# Designing a minibinder for a tail assembly chaperone

The target is a tail assembly chaperone from Bacillaceae.

Target sequence: MVVINLDRPRILRFGHKALKLMTTLTGKDFNNFEIDNANFEDLEKIMYCGLLYDAKENNETLKLEDMEDLLDEADTYTEIMEKMQLALDAAFGQMAADQKNLQRIVDQKKKK

Starting binder: SEREKLEKEAKKTKKEFKKNHKQLMEMMEVLEEVGEDEEDNEEIMEVIEELMVLQALYLVKLFLIQLMLN

A model of the two together, with the target as the first chain:
Amino acid sequence: MVVINLDRPRILRFGHKALKLMTTLTGKDFNNFEIDNANFEDLEKIMYCGLLYDAKENNETLKLEDMEDLLDEADTYTEIMEKMQLALDAAFGQMAADQKNLQRIVDQKKKK
Amino acid sequence: SEREKLEKEAKKTKKEFKKNHKQLMEMMEVLEEVGEDEEDNEEIMEVIEELMVLQALYLVKLFLIQLMLN
């Protein structure tokens, strides 16, 4: 469980719904991937998606327009990036068994 | 160095992203070829969903690495 200290301790989690919403909000998709355009506005959108789980668990309405002020509550920009890295590692860890299973299923279905 | 570690990680992540994208395209083609067998169709759609989730994870990871390199 990854916790980031903002206005209060908040859970940062990239679940399936968060990841799907993230591609919609950033306008990035499988064909438009451009890493050279990393910017703070996209950081705000990614963090918004990762904090929606916590907001729901606390009966809060989190809005995208609130993210600039909310992220200003962090101690440092580096802490935001470090927590985001940890949350991504956790999401990849939860997918690890699925990744091996996906490769097998993909190979099996191609043969049919 | 920290920069070298990030660049190595970016290269690895780009490779995984391209592999995942290829698998996603292949599964979309399989879905198009599968007939009206609802059980096979549903399983393929679940695989596509998981591949799309992985694709998004790789994109966010590459975004984060680029932000750290800037």

All structures here are modelled rather than measured, so read every effect on binding as a prediction.

## The flanks of the interface

What happens with F17E in the binder's helix 1 and L67I near the end of its helix 2?

Result: Predicted binding is essentially unchanged. Phe17 only grazes target Phe30, so Glu has little to lose. Ile67 keeps leucine's contact with target Ala38 and also reaches Tyr77 and Met81, without apparent benefit. The starting design remains the running best.

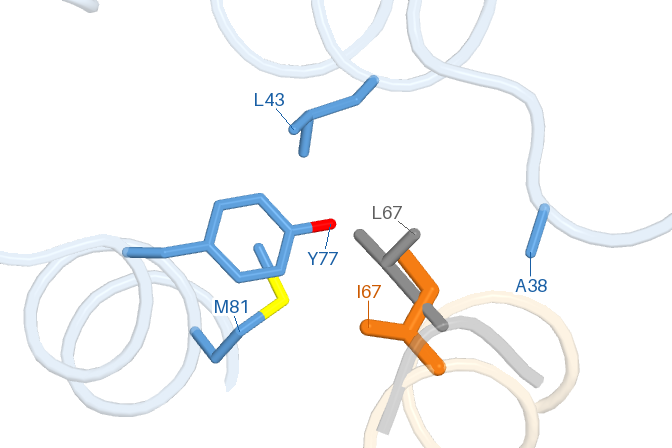
L67I beside target Ala38, Leu43, Tyr77 and Met81, with the old side chain gray, the new one orange and target residues blue. Only one of the repeated predictions is pictured each time, with dashes for its possible hydrogen bonds; the discussion ignores those that don't recur across predictions.

How does E50V, in helix 2, compare?

Result: This replacement is expected to enhance affinity, and it becomes the running best. Glu50 lies against target Leu102 but holds its negative charge close to target Asp98. Valine packs against both, probably helping by removing the repulsion while offering Leu102 a nonpolar partner.

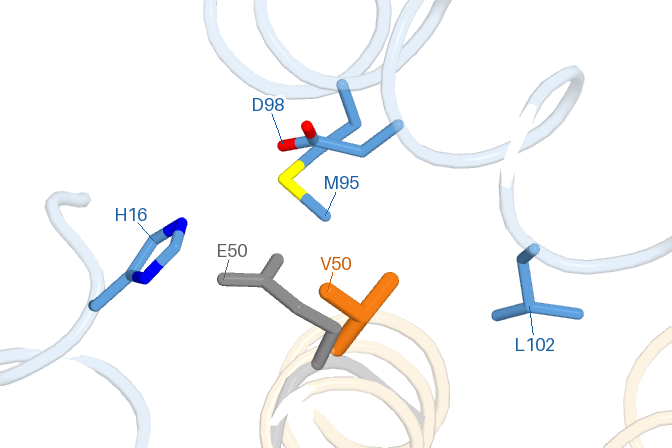
E50V with target His16, Met95, Asp98 and Leu102.

What does L24F do in helix 1?

Result: Predicted affinity stays about level, and the variant is set aside. Leu24 has no lasting contact, whereas the larger ring reaches target Phe30. Elsewhere, the salt bridge from binder Asp40 to target Lys109 disappears, which may offset the gain.

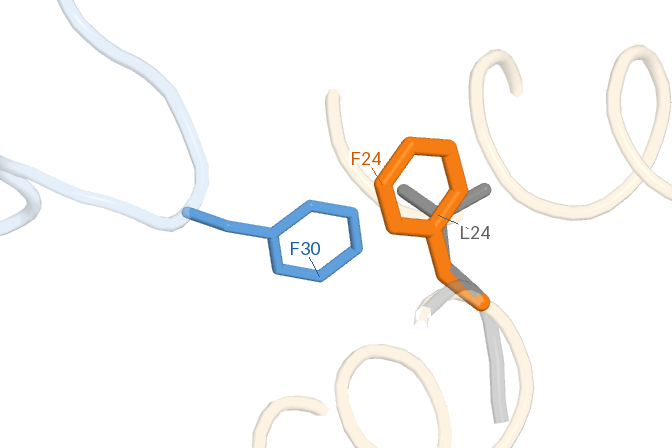
L24F with target Phe30.

What follows from M27D/L62I, a replacement in each helix?

Result: The variant is predicted to bind worse and is dropped. Met27 rests on target Val106 and Lys110. Asp keeps Val106 and forms a hydrogen bond to target Gln103, but binder Gln23 loses its own bond to that residue. Ile62 gives up leucine's contact with target Ile35. Lost nonpolar packing at either site could be responsible.

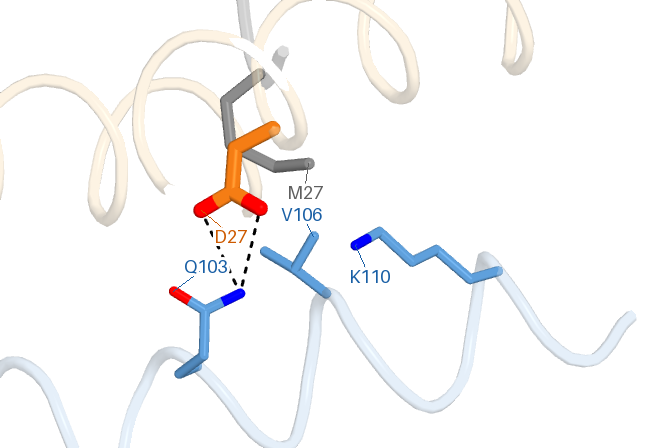
M27D with target Gln103, Val106 and Lys110.

## The middle of helix 2

What is the effect of E49G?

Result: Predicted binding is reduced, so Glu49 stays. Glutamate packs against target Lys20 and forms a salt bridge with it, and glycine can do neither. Glycine's flexibility also tends to destabilize helices, which may add to the cost.

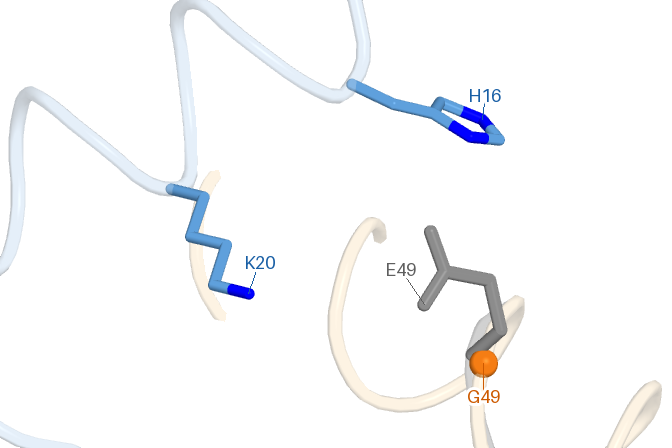
E49G with target His16 and Lys20.

How does the binder fare with E46F/V53D?

Result: The modelled interface improves, making this the running best, with Val50 retained. Glu46 makes no steady contact, while Phe lies against target Asp98 and Ile105. Asp53 keeps valine's contacts with target His16 and Met95, adds Leu19, and forms a hydrogen bond to His16, which valine's side chain cannot do. Either replacement could contribute, and the gain comes despite binder Glu49 losing its salt bridge to target Lys20.

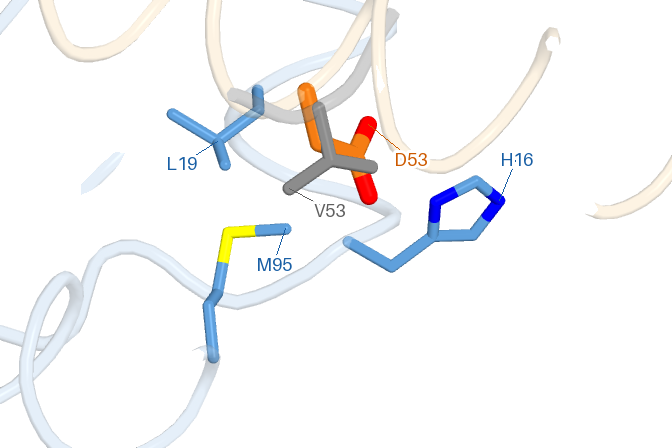
V53D with target His16, Leu19 and Met95.

What happens when L57A shortens a side chain one turn farther along?

Result: Predicted affinity is lower, and Leu57 is kept. Leucine sits among target Leu19, Ala91, Phe92 and Met95, while alanine reaches only Phe92. The small methyl group probably leaves this hydrophobic pocket underfilled.

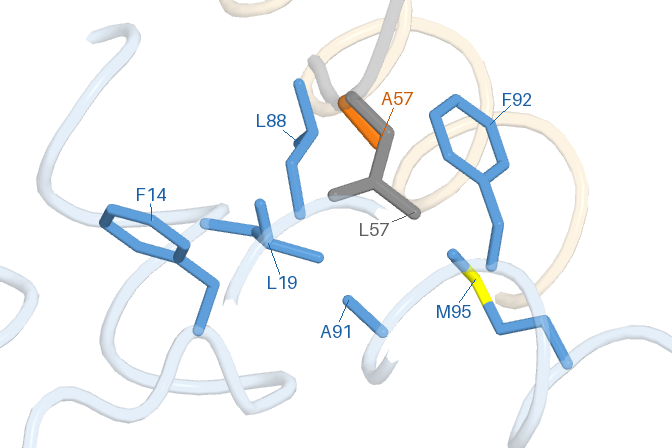
L57A with target Phe14, Leu19, Leu88, Ala91, Phe92 and Met95.

And what of L54I/V60Y, on either side of that position?

Result: The modelled interface deteriorates sharply, and neither replacement is kept. Leu54 touches target Phe92, Met95 and Gln99, but Ile holds only Gln99. Tyr60 keeps valine's contacts with target Met22 and Leu88, adds Ile46, and forms hydrogen bonds to Thr26 and the Met22 backbone. Lost packing at 54 or crowding by the large ring could explain the decline. More hydrogen bonds need not mean a better fit.

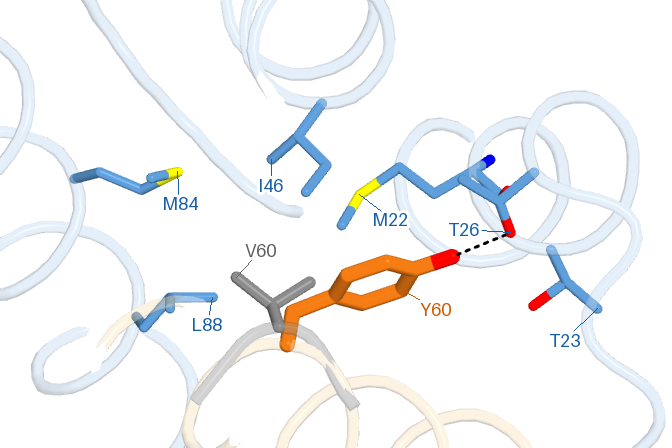
V60Y with target Met22, Thr23, Thr26, Ile46, Met84 and Leu88.

## Around the target's Phe30 loop

What comes of Q23E in helix 1 together with L59F in helix 2?

Result: Predicted binding barely moves, and the running best stands. Glu23 trades glutamine's hydrogen bond to target Gln103 for packing on Val106. Leu59 touches only target Phe33, whereas Phe also spreads over Met22, Thr26, Lys28, Phe30 and Ile46. The broader contact brings no net gain in this pairing.

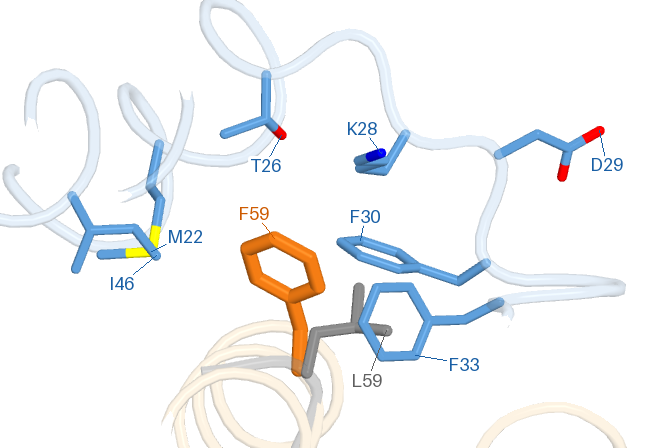
L59F with target Met22, Thr26, Lys28, Phe30, Phe33 and Ile46.

How does A56V, in helix 2, affect binding?

Result: No real change in affinity is expected, so Ala56 stays. Valine keeps alanine's contact with target Leu19 and adds Met22. Meanwhile, binder Phe17 and His21 lose touch with target Phe30, possibly cancelling the extra packing.

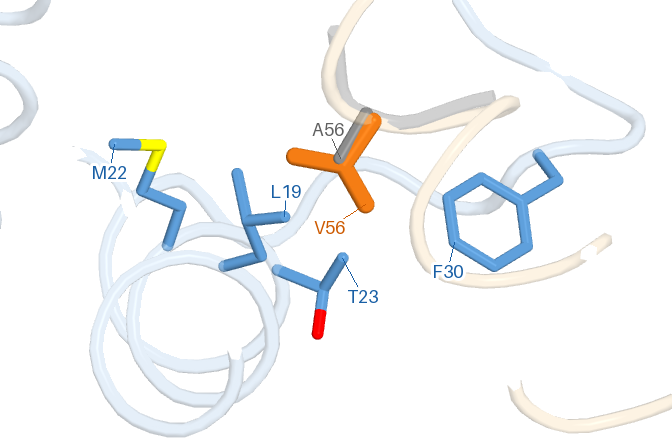
A56V with target Leu19, Met22, Thr23 and Phe30.

What does F17K/L59F do across the two helices?

Result: The variant is predicted to bind about as well as the running best and is not adopted. In the running best, Phe17 packs against target Phe30 and Phe33; Lys instead forms a hydrogen bond to the Phe30 backbone. Phe59 again extends beyond target Phe33, here to Lys28, Phe30 and Ile46. The ring seems to fit, but neither pairing shows an advantage.

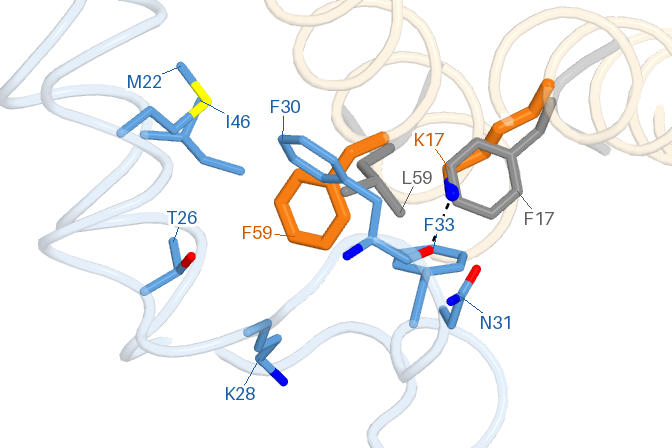
F17K/L59F with target Met22, Thr26, Lys28, Phe30, Asn31, Phe33 and Ile46.

What about A10K, early in helix 1?

Result: Predicted affinity is much the same, and the replacement is left behind. Ala10 has no steady contact, while lysine reaches target Ile35 and forms a salt bridge with Asp36. Charge pairs at an interface's edge often add little, because water already solvates both partners well.

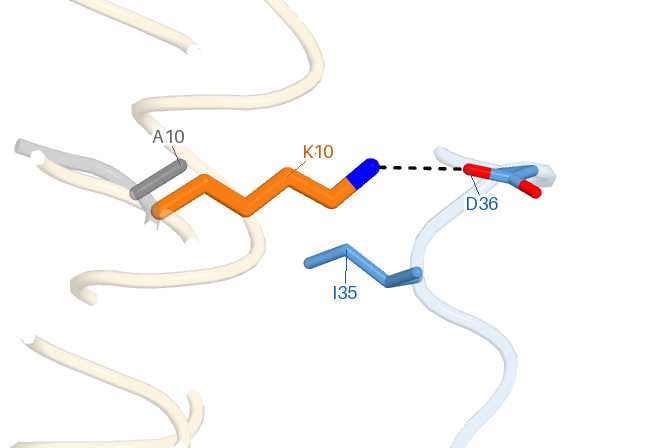
A10K with target Ile35 and Asp36.

How does Y58V/Q66N, in the later part of helix 2, turn out?

Result: The pair is expected to reduce affinity and is discarded. Val58 still touches target Phe92, as tyrosine does. Asn66 keeps glutamine's contact with target Ala38, adds Ile35 and Asp36, and forms a hydrogen bond to the Ile35 backbone. These contacts do not explain the decline. Both new residues favor helices less, and binder Leu67 and Met68 lose their contacts with target Tyr77 and Met81, respectively, either of which may matter.

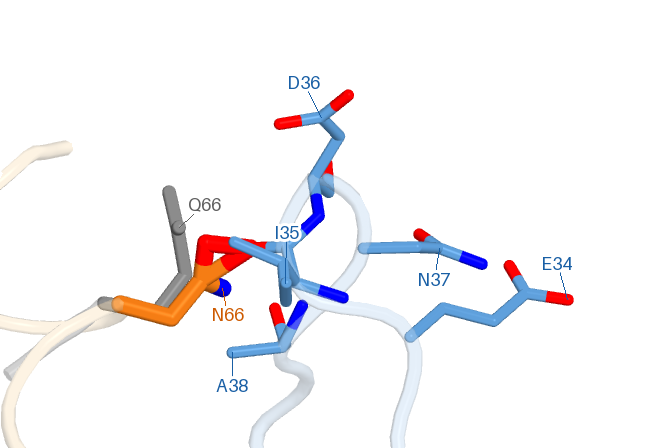
Q66N with target Glu34, Ile35, Asp36, Asn37 and Ala38.

## The Phe92 pocket and the outer contacts

What happens when L57I exchanges leucine for its isomer?

Result: Predicted affinity is far lower, so leucine remains. Isoleucine keeps target Leu19, Ala91 and Phe92 but misses Met95, and binder Leu54 loses target Gln99. Since the size is the same, shape is the likely cause: branching next to the backbone may disturb how the helix sits.

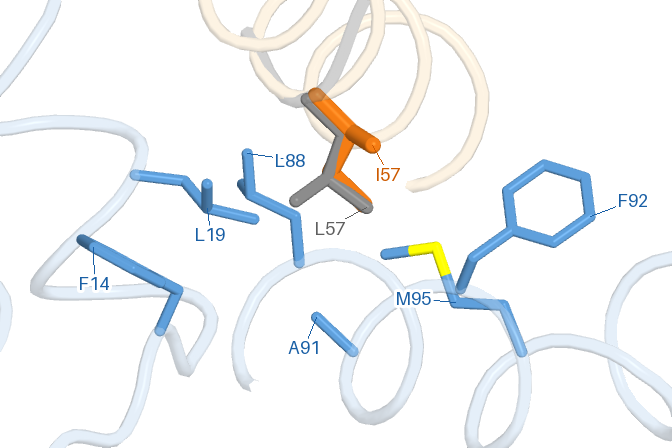
L57I with target Phe14, Leu19, Leu88, Ala91, Phe92 and Met95.

What do the aromatic replacements Q55Y/L57F do in helix 2?

Result: This variant is predicted to bind much worse and is not carried forward. Gln55 only brushes target Phe30, while Tyr packs on Asp29 and Phe30 and forms a hydrogen bond to the Phe30 backbone. Phe57 keeps target Phe92 and Met95 and gains Leu88, but loses Leu19 and Ala91. Given the other variants at 57, a poorly fitting ring is plausible, though Tyr55 cannot be ruled out.

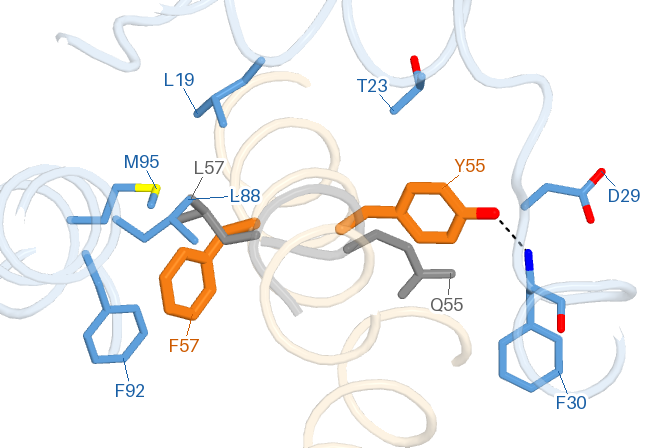
Q55Y/L57F with target Leu19, Thr23, Asp29, Phe30, Leu88, Phe92 and Met95.

What is the effect of L51E, also in helix 2?

Result: Predicted binding is effectively unchanged, and Leu51 is retained. Both side chains touch target Leu102. Glutamate's methylene groups may supply that contact while its charge stays in water.

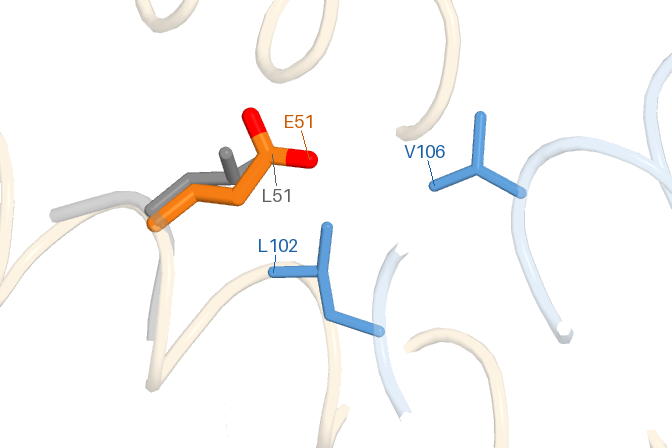
L51E with target Leu102 and Val106.

How does N20T/V34H, in helix 1, compare?

Result: The modelled interface is about as good as before, so the running best holds. Neither Asn nor Thr at 20 makes steady contact. Unlike valine, His34 reaches target Lys112, packing against it and forming a hydrogen bond to its backbone. That residue ends the target chain and may be too mobile to offer much.

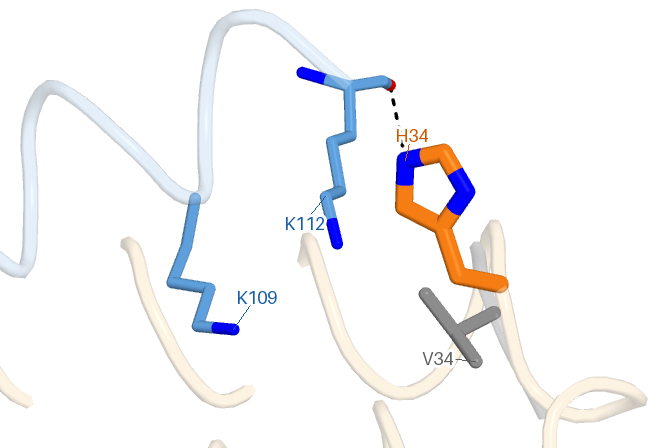
V34H with target Lys109 and Lys112.

What does F46H do in helix 2?

Result: Expected affinity hardly shifts, and Phe46 stays. Histidine loses phenylalanine's contacts with target Asp98 and Ile105, while binder Glu43 picks up Ile105. Those ring contacts therefore seem dispensable. This hints that Asp53 drove the gain from E46F/V53D, although V53D is never tested alone.

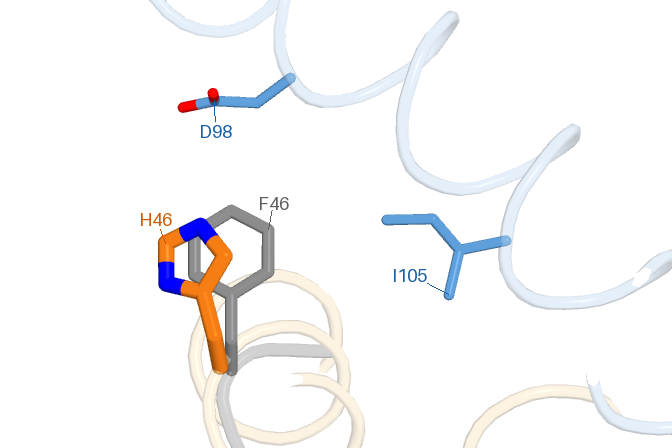
F46H with target Asp98 and Ile105.

What happens with L57H, in the middle of helix 2?

Result: Predicted binding is greatly reduced, and the variant is rejected. The binder cannot be placed reliably on the target, so no new contacts can be described. A polar ring probably suits neither the shape nor the chemistry of leucine's pocket among target Leu19, Ala91, Phe92 and Met95.

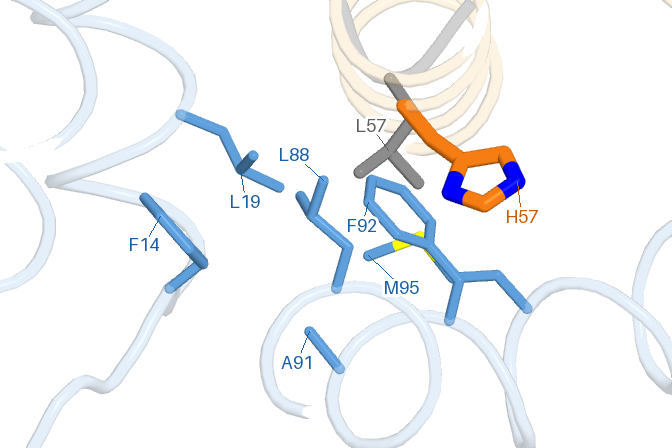
L57H with target Phe14, Leu19, Leu88, Ala91, Phe92 and Met95.

## The complex as a whole

The best design overall carries E46F/E50V/V53D. It is predicted to bind far better than the starting design, and its interface is modelled with confidence.

Final binder: SEREKLEKEAKKTKKEFKKNHKQLMEMMEVLEEVGEDEEDNEEIMFVIEVLMDLQALYLVKLFLIQLMLN

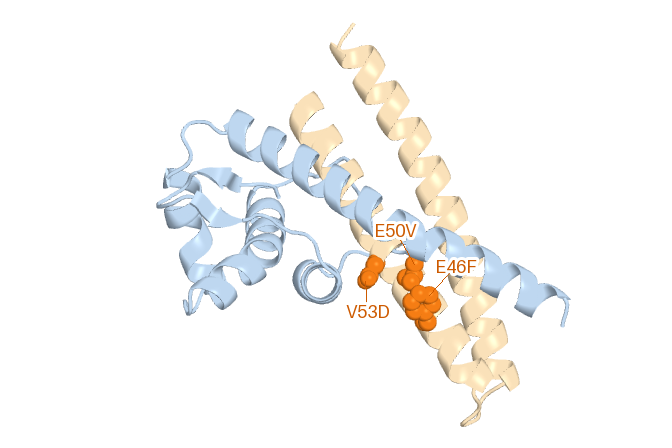
The whole final complex, with the target pale blue, the binder pale orange and the side chains that differ from the start as orange spheres.

## What this target wants

The predictions favor a binder whose helix 2 carries most of the interface. Leu57 is the clearest requirement, filling the pocket formed by target Leu19, Ala91, Phe92 and Met95. Smaller, beta-branched and polar side chains all lower predicted affinity there, as does the variant containing Phe57. Binder Leu54 and Val60 are best kept, since changing them together is very costly in the models. Binder Phe63, Leu64 and Leu67 continue the nonpolar face toward target Leu43, Met81 and Met84.

Beside this core, the predictions favor a small, uncharged side chain such as Val at binder position 50, near target Asp98 and Leu102. They also favor Glu over Gly at 49 and, less certainly, Asp at 53 as a hydrogen-bond partner for target His16. Binder Met27, Tyr58, Leu62 and Gln66 are worth retaining, though the evidence comes only from paired replacements.

The models argue against placing an acid next to target Asp98, putting glycine at binder position 49, or reshaping the core side chains. Binder positions 10, 17, 24, 34, 46, 51, 56 and 59 tolerate the replacements tried, and added contacts there do not by themselves raise predicted affinity.